The target is the bacterial ribosomal silencing factor RsfS: MDLVSNQAGLDQEAEDALSRLSPEQRSQTILSLILQELDDDKAENVVTIPLAGKSDIADAMVIASGRSQRHVAAMADKVLRRLKDAGFGRARIEGKTACDWVLIDAEDVIVHLFRPEVRDFYNLERVWSEAAHAPAKPDA

The starting binder is a nanobody, numbered sequentially along its chain: QVQLQESGGGLVQPGGSLRLSCAASGTISRSFYMGWYRQAPGKERELVASIFFNDITGYAESVEGRFTISRDNVKNTLYLQMNSLKPEDTAMYYCRDGRTGSWGQGTQVTVSS

Predicted complex (target, then binder):
Amino acid sequence: MDLVSNQAGLDQEAEDALSRLSPEQRSQTILSLILQELDDDKAENVVTIPLAGKSDIADAMVIASGRSQRHVAAMADKVLRRLKDAGFGRARIEGKTACDWVLIDAEDVIVHLFRPEVRDFYNLERVWSEAAHAPAKPDA
Amino acid sequence: QVQLQESGGGLVQPGGSLRLSCAASGTISRSFYMGWYRQAPGKERELVASIFFNDITGYAESVEGRFTISRDNVKNTLYLQMNSLKPEDTAMYYCRDGRTGSWGQGTQVTVSS
């Protein structure tokens, strides 16, 4: 009665399966996972900016708003959990403490979650929609 | 526990076709990925084909172009269409749901004249 599946073993199975995909298919699958989770969490004003061929930081950037700091934090936690459960244990999160602006680095995809007024102030959509400009680091 | 039941295996001649089915006892509509694995005698289990929740698929090089994975989320069933079968495809075939920690019983595929 001691057979419990190892979560690390399940993570390896997913990663092995993902390794059979082309880099483009892998990026699309990660992006789809993130977008599905954000939709489930009722993220507001979700925007996706394709970056493949325009910037080295990722293949796509997702920008979305939350209704409150608590909503932003909850979405960030759920996205990170969903990524880990799918075998993307290397995803990183920044800005969690203040939750006015949270960044999730999922390698192929970068996600920015904002309170609306903070989103308007930084206007990352405008900065990154051209992708030809030199990247600027966000401050947490 | 989610149970997976493989079926559709059998004896087939080289060049023949088989369609494997994997029925799940629970819903698979939110599974991140599902896949088919196979294990030949004396060998480790290997991933043969995978399908992700967004319907993107991946295949082992040895089967690409010959095998097709698909699923039906209404019937909670995963399929593997195997065409142009070769003797080296002989193995026990297993399906996996990325949410489960256990293997199904498997279905035997034997390719010989």

All structures and binding outcomes here are computed predictions, and none has been measured in an experiment.

## Position 58

How does swapping the binder's Gly58 to Ala alter its interaction with the target?

The predicted interaction is diminished. Gly58, in CDR2, just grazes the target's Arg20 and Leu21, and the alanine variant cannot be placed reliably. There may be too little room for a methyl group, or the backbone may need glycine's flexibility. The starting design remains the parent, the best design so far, on which the next swap is made.

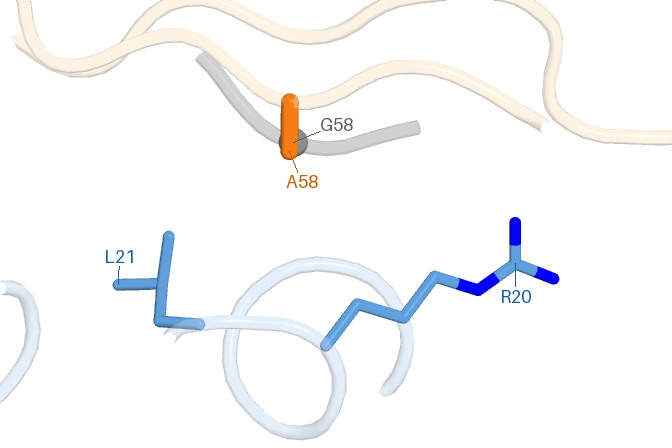
Gly58 to Ala beside the target's Arg20 and Leu21, with the old residue in gray, the new one in orange and target residues in blue. Here and below, any dashes link polar atoms that lie close in one sampled model; the discussion ignores those that don't recur across predictions.

## Positions 33 and 52

Would Tyr33 to Ile, together with Phe52 to Leu, compromise the binder's hold?

Yes, severely, according to the prediction. Tyr33 in CDR1 hydrogen-bonds to the target's Glu13 and rests on Ala14 and Ala17, while Phe52 in CDR2 covers the target's Ala17, Leu18, Leu21 and Thr29. With both rings replaced by smaller branched chains, no convincing complex emerges. Lost nonpolar coverage is a plausible cause, though the blame cannot be divided between the swaps. Both are dropped.

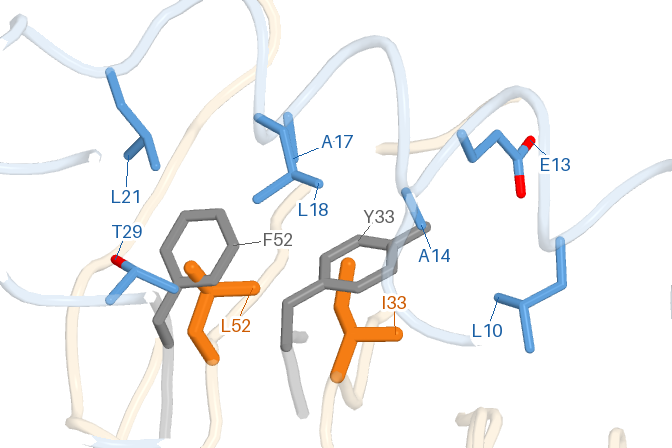
Tyr33 to Ile and Phe52 to Leu, with target residues including Glu13, Ala14, Ala17, Leu18 and Leu21.

## Position 53

Does Phe53 to Leu improve or worsen binding?

Neither; it looks neutral in the model. Phe53 in CDR2 lies against Ser32, Leu33 and Gln36 on a target helix, and leucine still reaches Leu33 and Gln36, suggesting that the ring is dispensable. Elsewhere, the binder's Trp103 gains contact with the target's Glu13, while the binder's Tyr33 loses its hydrogen bond to that glutamate and its Phe32 leaves the target's Phe88. The parent stays.

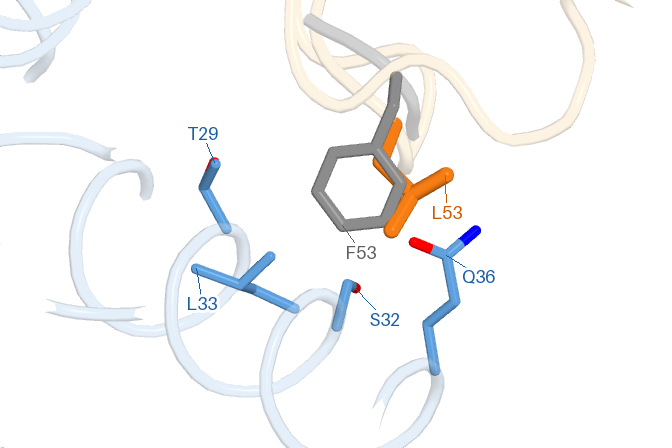
Phe53 to Leu beside the target's Thr29, Ser32, Leu33 and Gln36.

## Position 52

Does Phe52 to Ile strengthen the binder's grip?

No, predicted binding gets far weaker, and the swap is discarded. The parent's ring spans the target's Ala17, Leu18, Leu21 and Thr29, whereas the variant finds no dependable bound position. Isoleucine is also hydrophobic, so this patch probably needs the reach and flat shape of phenylalanine as well.

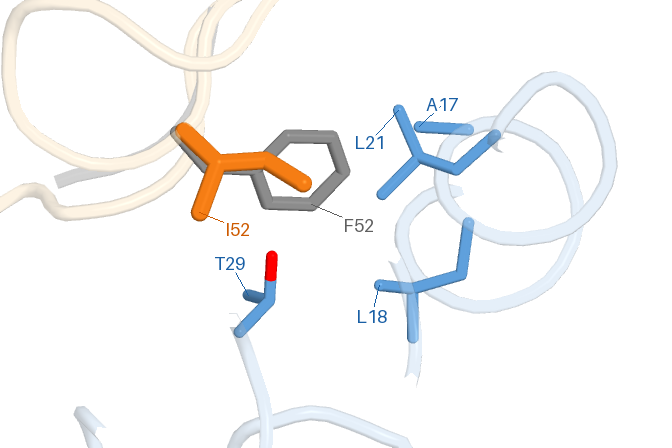
Phe52 to Ile, overlaid on the parent's pose, with the target's Ala17, Leu18, Leu21 and Thr29.

## Positions 53 and 101

Do Phe53 to Glu and Gly101 to His together raise binding?

They don't; they are predicted to lower it. In the parent, Phe53 covers the target's Ser32, Leu33 and Gln36, and Gly101 in CDR3 only brushes the target's Leu10. The variant's placement is uncertain. A charge beside Leu33 could be costly, as could extra bulk near Leu10, but the effects cannot be separated. Neither swap is kept.

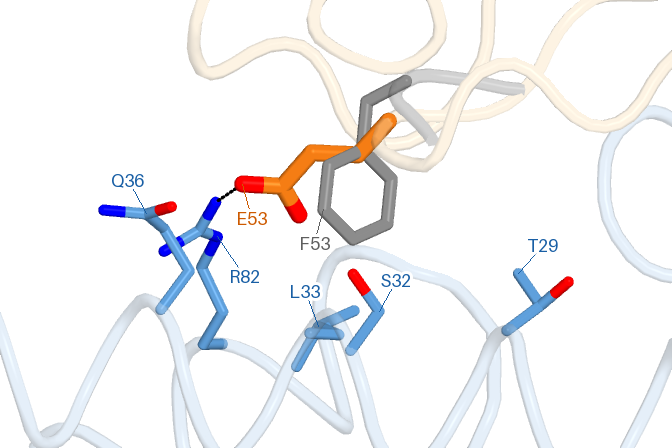
Phe53 to Glu near the target's Thr29, Ser32, Leu33, Gln36 and Arg82.

## Position 96

What does Arg96 to Gly do to the interaction?

The computed interaction is diminished, so arginine stays. Arg96 in CDR3 leans on the target's Glu13 and forms a salt bridge with it. Glycine can supply neither the charge nor the side-chain contact, which may be why the variant has no well-defined binding mode.

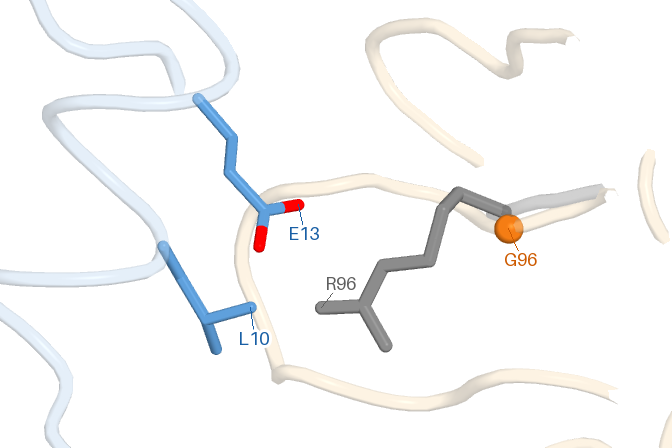
Arg96 to Gly, overlaid on the parent's pose, with the target's Leu10 and Glu13.

## Position 99

Is Arg99 to Ser likely to compromise the binder's hold?

No, the hold is expected to tighten. The contacts do not explain this: neither residue at this CDR3 position touches the target steadily, and the binder's Tyr33 even loses its hydrogen bond to the target's Glu13. The variant with Ser99 becomes the parent.

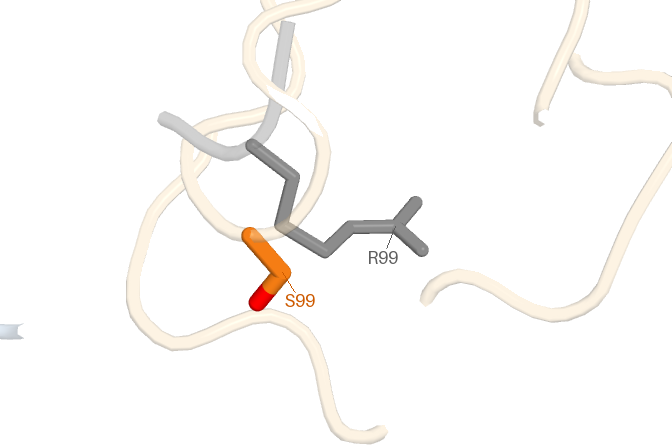
Arg99 to Ser, with no target residue near enough to be drawn.

## Position 33

Does Tyr33 to Trp improve or worsen binding to the target?

It improves predicted binding. The parent's tyrosine rests on the target's Ala14 and Ala17, and tryptophan extends that contact to Glu13. Small alanine side chains leave a shallow helical surface, which probably suits a broad ring.

The binder's Tyr37 also gains a hydrogen bond to the target's Glu13, and the binder's Leu47 gains a backbone hydrogen bond with the target's Arg20. The binder's Arg96 no longer presses against Glu13 but keeps its salt bridge. Trp33 joins Ser99 in the parent.

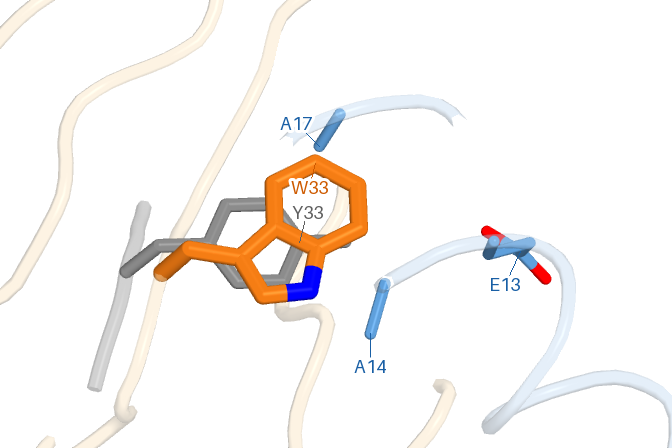
Tyr33 to Trp beside the target's Glu13, Ala14 and Ala17.

## Positions 52 and 54

Do Phe52 to Ile and Asn54 to Lys strengthen the hold on the target?

No, modelled binding gets much weaker, and no trustworthy complex forms. In the parent, Phe52 covers the patch around the target's Leu18, and Asn54 in CDR2 hydrogen-bonds to the target's Thr29 and touches Ser32. Ile52 was already very damaging alone in an earlier parent, so this variant says little about lysine. Neither swap goes forward.

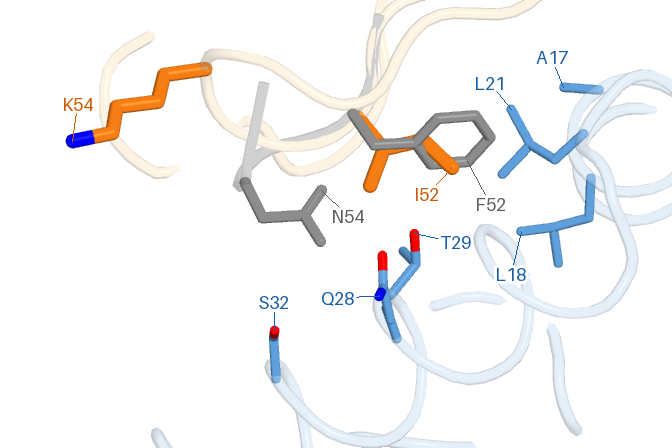
Phe52 to Ile and Asn54 to Lys, overlaid on the parent's pose, with the target's Ala17, Leu18, Leu21, Gln28, Thr29 and Ser32.

## Positions 52 and 53

Does pairing Phe52 to Leu with Phe53 to Trp raise binding?

It doesn't; predicted binding falls sharply, and the parent stands. Its neighboring rings cover the target from Ala17 and Leu21 across to Leu33 and Gln36, while the variant cannot be positioned with confidence. The result fits the other losses of the ring at position 52, though a bulky Trp53 may contribute.

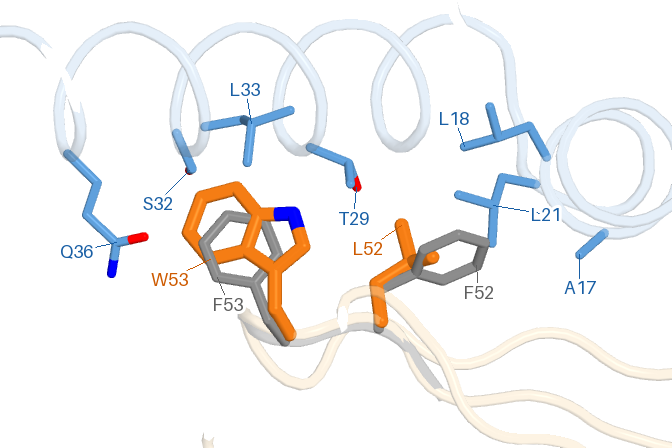
Phe52 to Leu and Phe53 to Trp, overlaid on the parent's pose, with target residues including Leu18, Leu21, Thr29, Leu33 and Gln36.

## Positions 52 and 98

How do Phe52 to Val and Gly98 to Phe change the interaction?

The predicted interaction is greatly diminished, with no clear bound arrangement. Valine is probably too short to replace the ring against the target's Leu18 and Leu21. Gly98 in CDR3 only skims the target's Leu10, and a ring there brings no rescue, though its own effect is unknown. Both swaps are set aside.

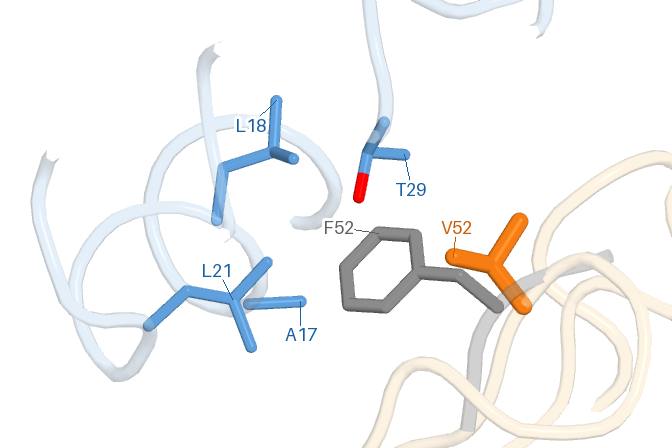
Phe52 to Val, overlaid on the parent's pose, with the target's Ala17, Leu18, Leu21 and Thr29.

## A hydroxyl at position 52

Would Phe52 to Tyr compromise the binder's grip?

Yes, the model suggests it would. Tyrosine keeps the ring's contacts with the target's Ala17, Leu18, Leu21 and Thr29, and adds hydrogen bonds to the backbone of Ala17 and Leu18. Those bonds may not repay the cost of stripping water from a hydroxyl and fitting it into a largely nonpolar site. The parent keeps Phe52.

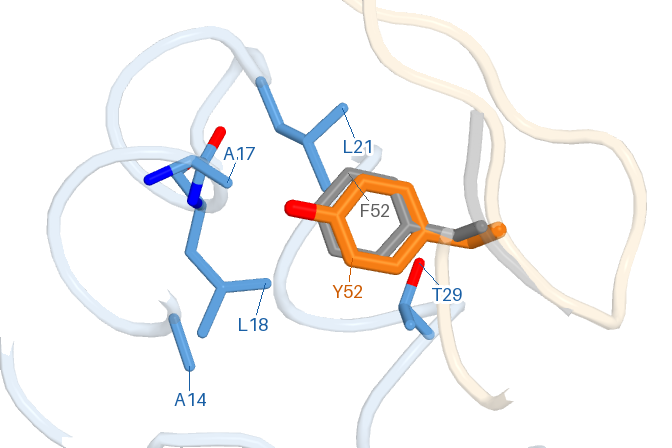
Phe52 to Tyr among the target's Ala14, Ala17, Leu18, Leu21 and Thr29.

## Lysine at position 96

Does Arg96 to Lys improve or worsen binding?

Neither; computed binding is about the same. Lysine preserves the salt bridge to the target's Glu13 and also lies against it, while the binder's Tyr37 loses its hydrogen bond to that glutamate. Set beside the glycine variant, this suggests that a long, positive side chain is what matters. The parent retains Arg96.

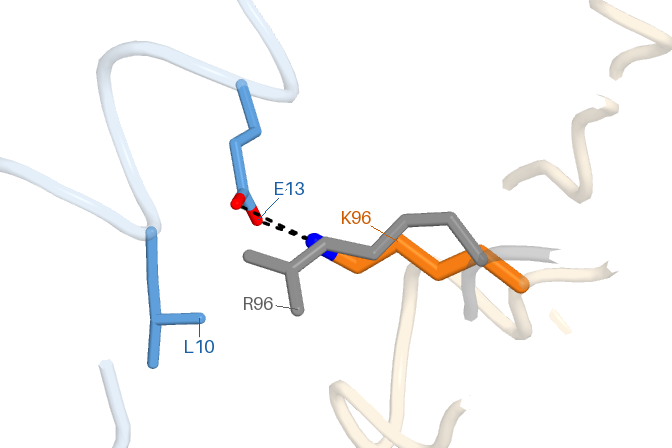
Arg96 to Lys beside the target's Leu10 and Glu13.

## Position 56

Does Ile56 to Leu strengthen the binder's hold?

No, predicted binding stays roughly where it was. Ile56 in CDR2 touches the target's Leu21, Gln25 and Gln28, while leucine reaches only Gln25. The lost contacts apparently contribute little, and the parent is unchanged.

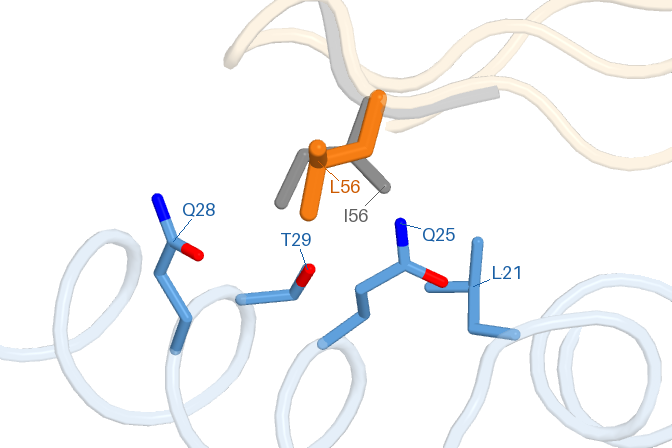
Ile56 to Leu near the target's Leu21, Gln25, Gln28 and Thr29.

## Positions 53 and 54

Do Phe53 to Leu and Asn54 to Gly together raise binding?

They do, by a large predicted margin. Leu53 keeps the ring's contact with the target's Leu33, gives up Ser32 and Gln36, and gains a backbone hydrogen bond with Thr29. Gly54 loses asparagine's hydrogen bond to the target's Thr29 and scarcely reaches Ser32. In the binder's CDR1, Ser29 gains a backbone hydrogen bond with the target's Gln36, and Arg30 gains salt bridges to the target's Glu37 and Asp40, the latter also seen in the starting design.

Glycine may let CDR2 settle differently and draw CDR1 closer. However, Leu53 alone was neutral in an earlier parent and Gly54 is untested alone, so the credit belongs to the pair. Both enter the parent.

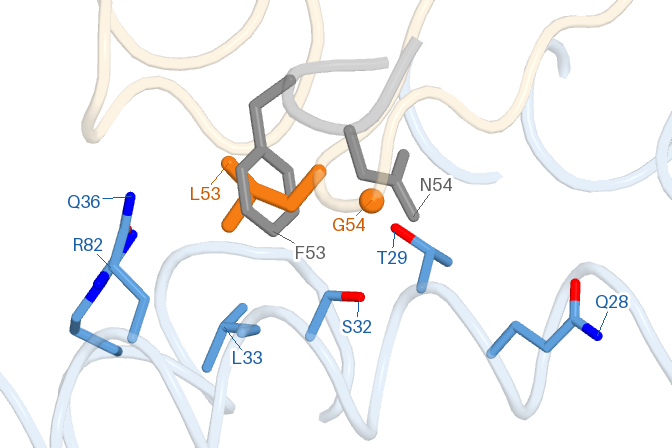
Phe53 to Leu and Asn54 to Gly, with the target's Gln28, Thr29, Ser32, Leu33, Gln36 and Arg82.

## Asparagine at position 33

How does Trp33 to Asn alter the interaction?

The modelled interaction is greatly diminished. Tryptophan covers the target's Glu13, Ala14 and Ala17, whereas asparagine makes only glancing contact with Ala17. The binder's Arg96 trades its salt bridge to the target's Glu13 for simple contact, and the binder's Leu47 loses its backbone hydrogen bond with the target's Arg20. A new backbone hydrogen bond between the binder's Thr57 and the target's Gln25 does not compensate. The large ring probably both covers the helix and steadies nearby polar contacts. Trp33 stays.

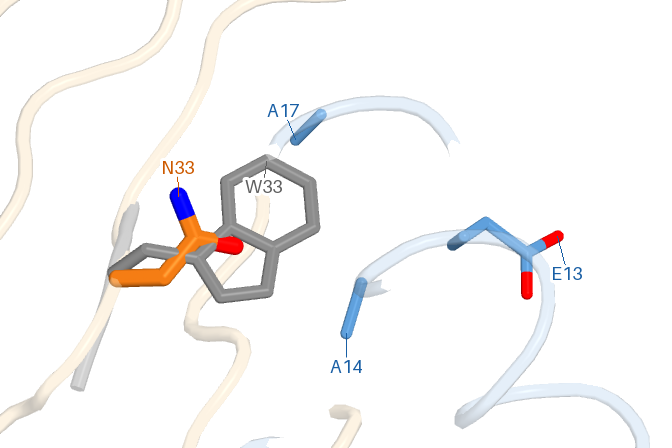
Trp33 to Asn beside the target's Glu13, Ala14 and Ala17.

## The resulting design

The best design carries Tyr33 to Trp, Phe53 to Leu, Asn54 to Gly and Arg99 to Ser. It is predicted to bind far better than the starting nanobody, and its interface is modelled with confidence.

Its sequence is: QVQLQESGGGLVQPGGSLRLSCAASGTISRSFWMGWYRQAPGKERELVASIFLGDITGYAESVEGRFTISRDNVKNTLYLQMNSLKPEDTAMYYCRDGSTGSWGQGTQVTVSS

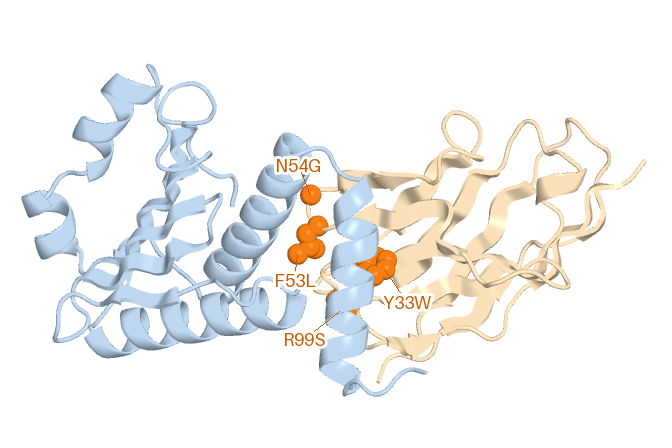
The whole final complex, with the target in pale blue, the binder in pale orange and the side chains that differ from the start as orange spheres.

## What does RsfS want from a binder?

The predictions favor aromatic rings over the target's nonpolar surface around Ala14, Ala17, Leu18 and Leu21. Binder position 52 does best with phenylalanine, and position 33 with tryptophan. The binder's Phe32, never varied, extends this coverage to the target's Leu33, Ala86 and Phe88.

Around that core, they favor a positive charge at binder position 96, either arginine or lysine, facing the target's Glu13. The binder's Arg30 similarly pairs with the target's Glu37 and Asp40, though no swap tests its importance. In the binder's loops, Leu53 with Gly54 is favored as a pair, position 56 accepts isoleucine or leucine, and serine is preferred to arginine at 99 for reasons the contacts do not reveal.

The predictions argue against an aliphatic side chain or an added hydroxyl at binder position 52, a small polar residue such as asparagine at 33, glycine at 96, and even the modest bulk of alanine at 58.